The starting design was a 79-residue minibinder that lay against its target, a putative Se/S carrier protein-like domain-containing protein from the Terrabacteria group, using several strands and loops. All structures here were computed, and every effect on binding is a prediction drawn from them, not a measurement.

Target sequence: MREKRPALVITFPTTAAAMGCETLCIERGLPGRTIPVPGEVAAGCGLAWKALPSDEELLRGELAAAGIPTEGYTVIDMWEVVR

Starting binder sequence: GLKTFRLIIFDNYFAAMELDANGNPVAEASGTVTIDEKADTIDVTVTFADGRRYIFTVPNDPDEDYREYIITADDKDAQ

Computed backbone of the complex, before any changes:
Amino acid sequence: MREKRPALVITFPTTAAAMGCETLCIERGLPGRTIPVPGEVAAGCGLAWKALPSDEELLRGELAAAGIPTEGYTVIDMWEVVR
Amino acid sequence: GLKTFRLIIFDNYFAAMELDANGNPVAEASGTVTIDEKADTIDVTVTFADGRRYIFTVPNDPDEDYREYIITADDKDAQ
């Protein structure tokens, strides 16, 4: 079953920045996962970090502290499989 | 030689990249996917800026929104 749910989408200027975010989040236990950038979001590379809208403040702080460049923080509705 | 690729599909969105021996991305690709909801596989066409083009066939799981694949292919398999 699929449902539309709000999602935070973080975009990056480069693939290296997106992968740096993934590595940091795995290492630090931060919420989210890497996805392909959705079509309605502009980005400098084809990868984004998807998380919950409630995660935005945490992720902004952690990415900034780690020196990871970001391009944008956008909340959009996305189709997701619901279990 | 052998090259390693990471493919990510989320819903109908797609990203692909080539990885080095340590698993770090070294090139991003453009690509297209065709998903038939009744098919057991997904065909993925990826094209890199240097002109290499691959057609990969990977398992389909229609119950998943996120799918990731690590694929090894030889340079001679490029089109």

At the centre of the interface, binder Ile8, Phe10, Tyr13 and Ala15 gathered around target Pro36. Binder Arg6 formed a salt bridge with target Glu22, while binder Met17, Pro25 and Glu28 covered a target patch that included Thr15, Met19, Gly46 and Leu47. The binder segment from Asp63 to Arg67 met target Arg2, Arg33, Val81 and Arg83.

## Step 1: R6M

R6M, in the binder's first strand, was expected to reduce affinity greatly. Arginine had paired with Glu22 on a target helix, whereas the uncharged methionine found no stable partner, suggesting that the salt bridge was an important anchor.

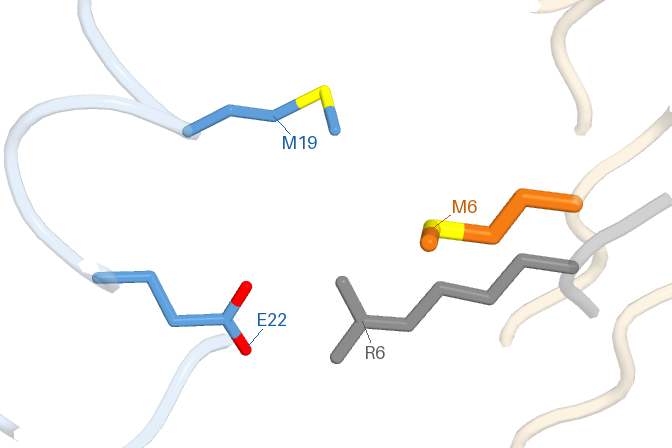
R6M beside target Met19 and Glu22, with the old side chain in gray, the new one in orange and target residues in blue. The close-ups each come from a single predicted structure, whose polar contacts are dashed; the text follows the consensus of the predictions, so the two can differ.

## Step 2: F14Q

The second-strand mutation F14Q gave a much poorer predicted binder. Phenylalanine had only grazed target Pro36, yet the glutamine variant could not be placed reliably on the target. So slight a contact did not explain the loss.

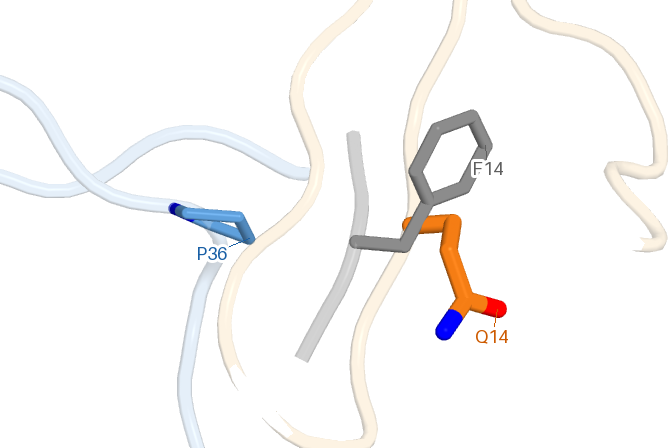
F14Q with target Pro36.

## Step 3: Y66R

Y66R, in the sixth strand, was expected to enhance affinity and was carried forward. Like tyrosine, arginine rested against target Arg33, but it also formed a hydrogen bond to the backbone of target Thr34. That bond, made by a long, flexible donor, may have outweighed the cost of bringing two positive charges together.

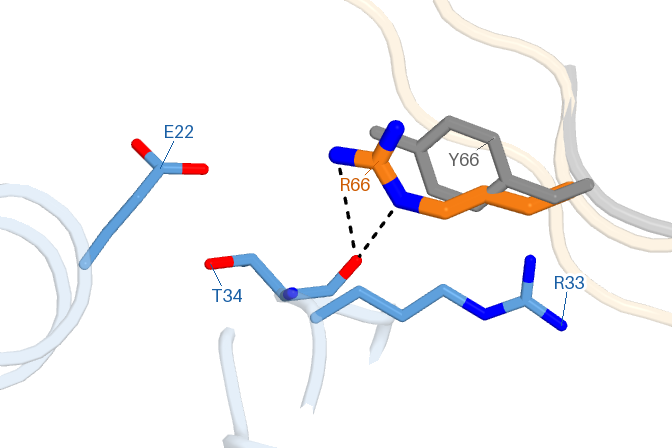
Y66R with target Glu22, Arg33 and Thr34.

## Step 4: F10A

With F10A in the first strand, the design was expected to be a far weaker binder than the best design so far. The aromatic ring had spanned target Ile35, Pro36, Lys50 and Met78, and alanine reached only the first two. Elsewhere, binder Leu19 met target Met19, and binder Glu68 approached the similarly charged target Glu22. Lost packing around the ring was the likeliest cause.

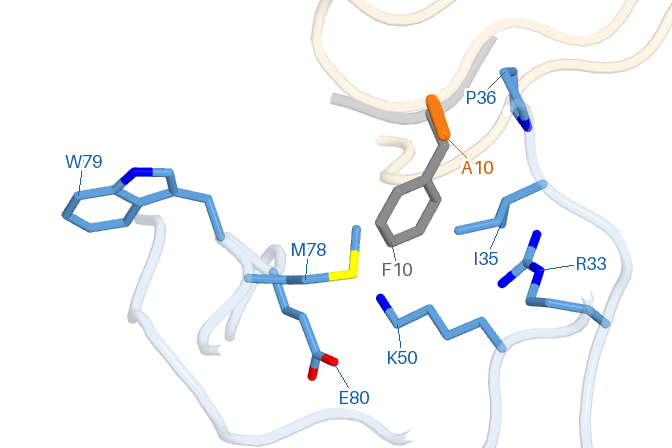
F10A among target residues including Ile35, Pro36, Lys50 and Met78.

## Step 5: M17L

A much poorer predicted binder resulted from M17L in the second strand. Methionine had lain against target Leu47, while leucine touched target Thr15 and Met19 instead. Both side chains are hydrophobic, so the branched shape of leucine may have fitted less well in this particular design.

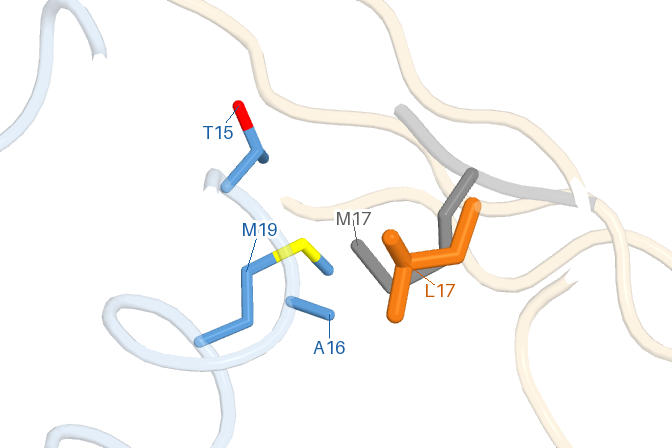
M17L near target Thr15, Ala16 and Met19, with the old binder laid onto the new pose.

## Step 6: R6A/I8M

Together, the first-strand mutations R6A/I8M were expected to reduce affinity sharply. The original residues had engaged target Glu22 and Pro36, respectively, and the variant had no dependable binding mode. Removing the salt bridge probably hurt, as in step 1, but the two effects could not be separated.

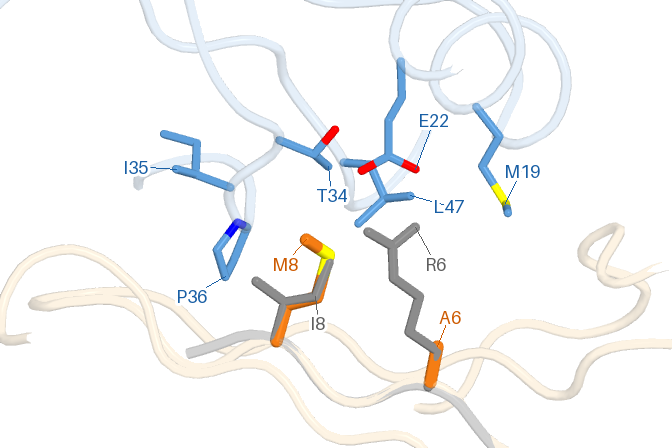
R6A/I8M laid onto the earlier design's pose, near target Glu22, Thr34, Pro36 and Leu47.

## Step 7: Y13R

Y13R, in the second strand, made a poorer predicted binder. In the best design so far, tyrosine covered target Pro36, Pro38, Gly39 and Met78 and hydrogen-bonded to target Glu40. Arginine kept only the proline contacts and added a bond to the backbone of target Val37, apparently a poor trade for the ring's broader coverage. Contacts also shifted elsewhere, with binder Arg67 leaving target Arg2 and binder Glu68 nearing target Glu22.

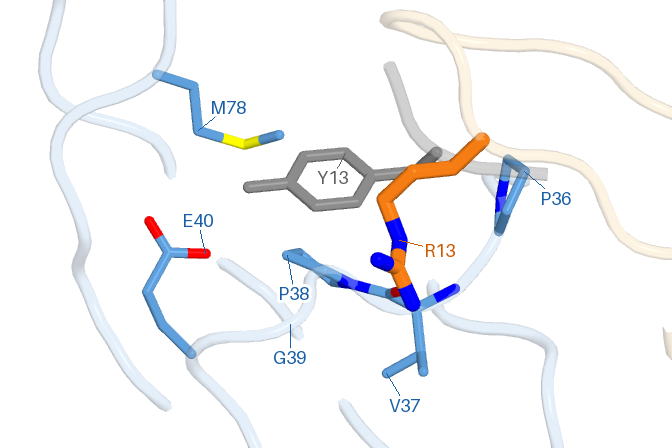
Y13R with target Pro36 to Glu40 and Met78.

## Step 8: I8V

The first-strand mutation I8V was expected to yield a much weaker binder. Isoleucine had packed against target Pro36, and with valine, one carbon smaller, the arrangement of the complex became uncertain. The full reach of isoleucine may have been needed to seat this strand.

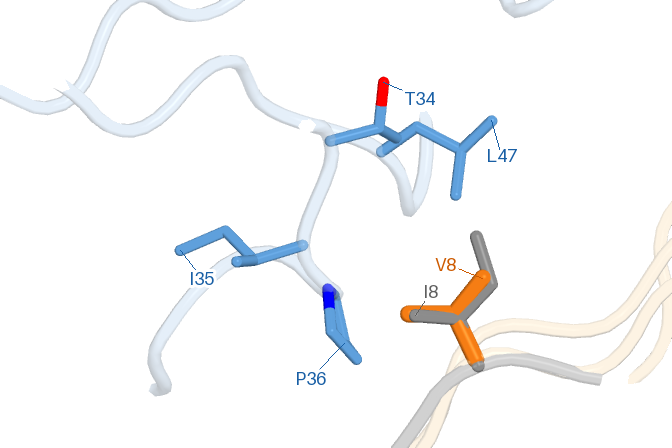
I8V laid onto the earlier design's pose, near target Thr34, Ile35, Pro36 and Leu47.

## Step 9: F14M

F14M was expected to reduce affinity substantially. Methionine brushed target Pro36 as lightly as phenylalanine had, so the contacts offered no explanation, and hydrophobic character alone seemed insufficient.

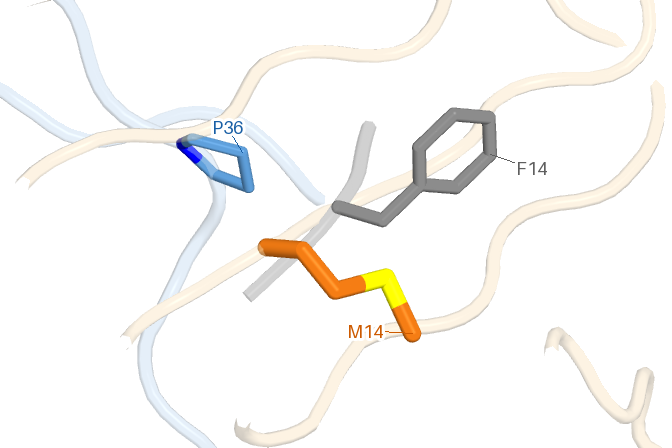
F14M with target Pro36.

## Step 10: F14W

The F14W variant was a far poorer predicted binder. Replacing phenylalanine, with its marginal contact to target Pro36, by a larger aromatic left no reliable model of the complex. Since glutamine, methionine and tryptophan all fared badly, Phe14 may have supported the binder's own structure in a way that required its exact shape.

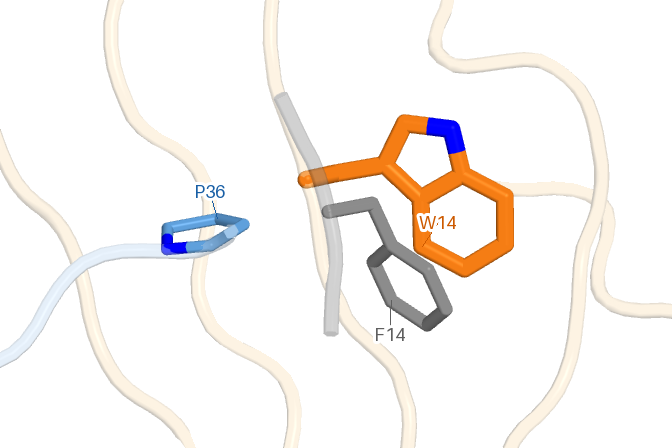
F14W with target Pro36.

## Step 11: E28L

E28L, in the third strand, produced a better predicted binder and joined Y66R in the best design so far. Glutamate had hydrogen-bonded to target Thr15 and the backbone of target Gly46. Leucine packed against both and against target Leu47, and a nonpolar side chain plausibly cost less to bury there than a charge. Binder Pro62 also gained a backbone hydrogen bond to target Arg2, while binder Arg67 no longer sat close to that like charge.

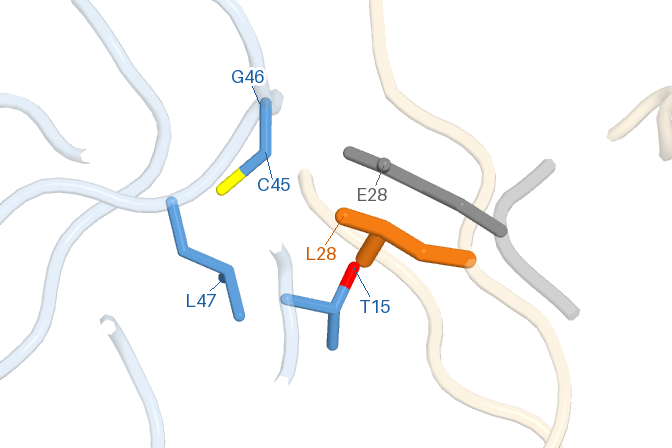
E28L with target Thr15, Cys45, Gly46 and Leu47.

## Step 12: F10Y/L28E

F10Y/L28E was expected to leave affinity about the same and was not kept. Tyrosine preserved the packing of phenylalanine and added a hydrogen bond to the backbone of target Trp79. Glutamate restored its former polar contacts, and the bond from binder Pro62 to target Arg2 disappeared. Because L28E undid the preceding gain, the even result suggested that tyrosine supplied a compensating benefit.

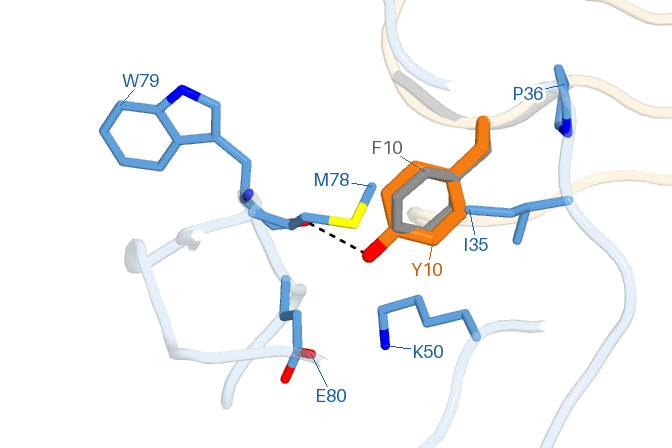
F10Y among target residues including Pro36, Lys50, Met78 and Trp79.

## Step 13: M17L

M17L, now made alongside binder Leu28, left predicted affinity essentially unchanged, and methionine was retained. Both side chains contacted target Met19 and Leu47, although the variant lost contacts from binder Ile8 to target Thr34 and from binder Pro62 to target Arg2. Unlike in step 5, leucine kept its hold on target Leu47, which may explain why the same mutation was tolerated once binder position 28 had changed.

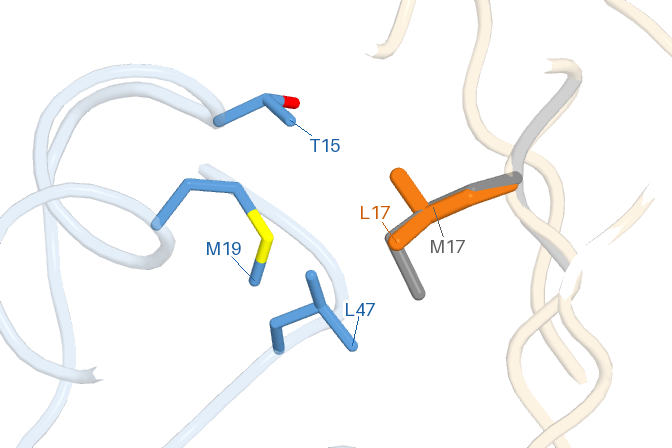
M17L with target Thr15, Met19 and Leu47.

## Step 14: R6M/Y13W

The R6M/Y13W variant was expected to be a much weaker binder. Arginine had paired with target Glu22 and tyrosine had lain along target Pro36, Pro38 and Gly39, but the variant's position on the target was uncertain. R6M had been very damaging alone, so little could be inferred about tryptophan.

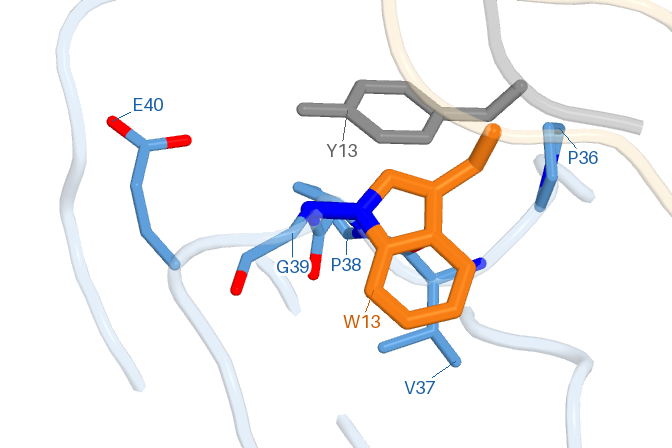
Y13W with target Pro36 to Glu40.

## Step 15: Y13V

Y13V was expected to reduce affinity severely. Valine touched only target Pro36, giving up the packing on target Pro38 and Gly39 and a hydrogen bond to the latter's backbone. Binder Met17 also lost contact with target Met19. Taken with the milder loss for arginine, this suggested that the position needed enough length to reach along the target loop.

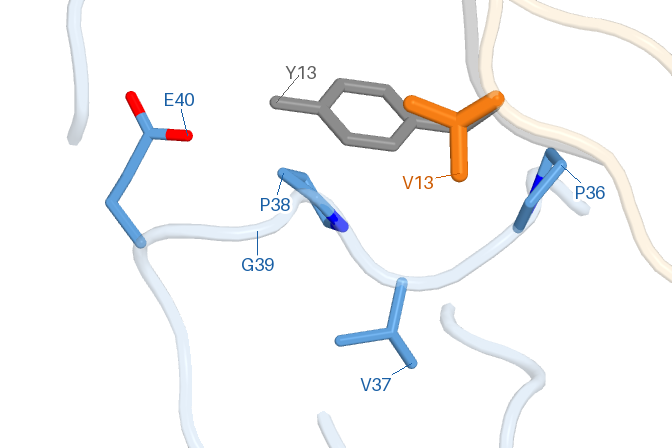
Y13V with target Pro36 to Glu40.

## Step 16: D11N/D63E

With the loop mutations D11N/D63E, the design was expected to be a stronger binder, and both were kept. Binder Asp11 had only skimmed target Arg2 and Trp79, whereas asparagine, whose amide can donate a hydrogen bond, bonded to the Trp79 backbone. Binder Glu63 remained peripheral, lightly touching target Val81, as aspartate had, and now target Arg83. Binder Arg67 again lay near target Arg2. The new hydrogen bond was a plausible contributor, but neither mutation was tested alone.

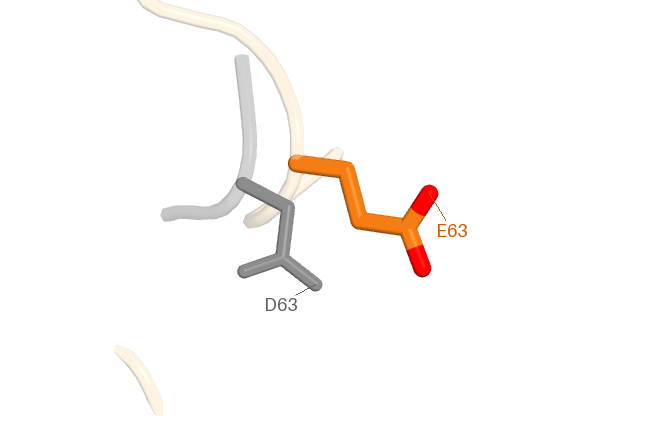
D63E, with no target residue close enough to be drawn.

## The final design and the target's preferences

The best design overall carried D11N/E28L/D63E/Y66R. It was a far better predicted binder than the starting design, and its interface was modelled with confidence.

Final binder sequence: GLKTFRLIIFNNYFAAMELDANGNPVALASGTVTIDEKADTIDVTVTFADGRRYIFTVPNDPEEDRREYIITADDKDAQ

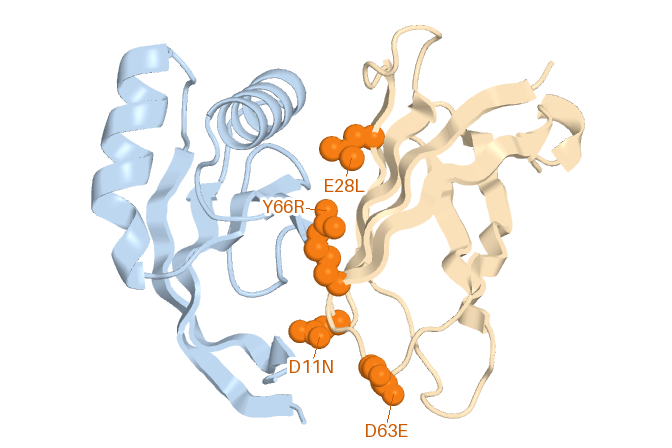
The final complex, with the target in pale blue, the binder in pale orange and side chains that differ from the start as orange spheres.

The predictions favored a binder that enclosed target Pro36 with Ile8, Tyr13 and an aromatic ring at position 10, either phenylalanine or, apparently, tyrosine. They also favored binder Arg6 opposite target Glu22, and hydrophobic side chains at binder positions 17 and 28 over target Met19, Gly46 and Leu47. Around this core, hydrogen bonds to the target backbone accompanied gains, from binder Arg66 to target Thr34 and, as part of D11N/D63E, from binder Asn11 to target Trp79.

The predictions argued against removing the charge at binder position 6, shrinking the side chains at positions 8, 10 or 13, and placing leucine at position 17 while glutamate remained at 28. They also favored keeping binder Phe14, even though it scarcely met the target.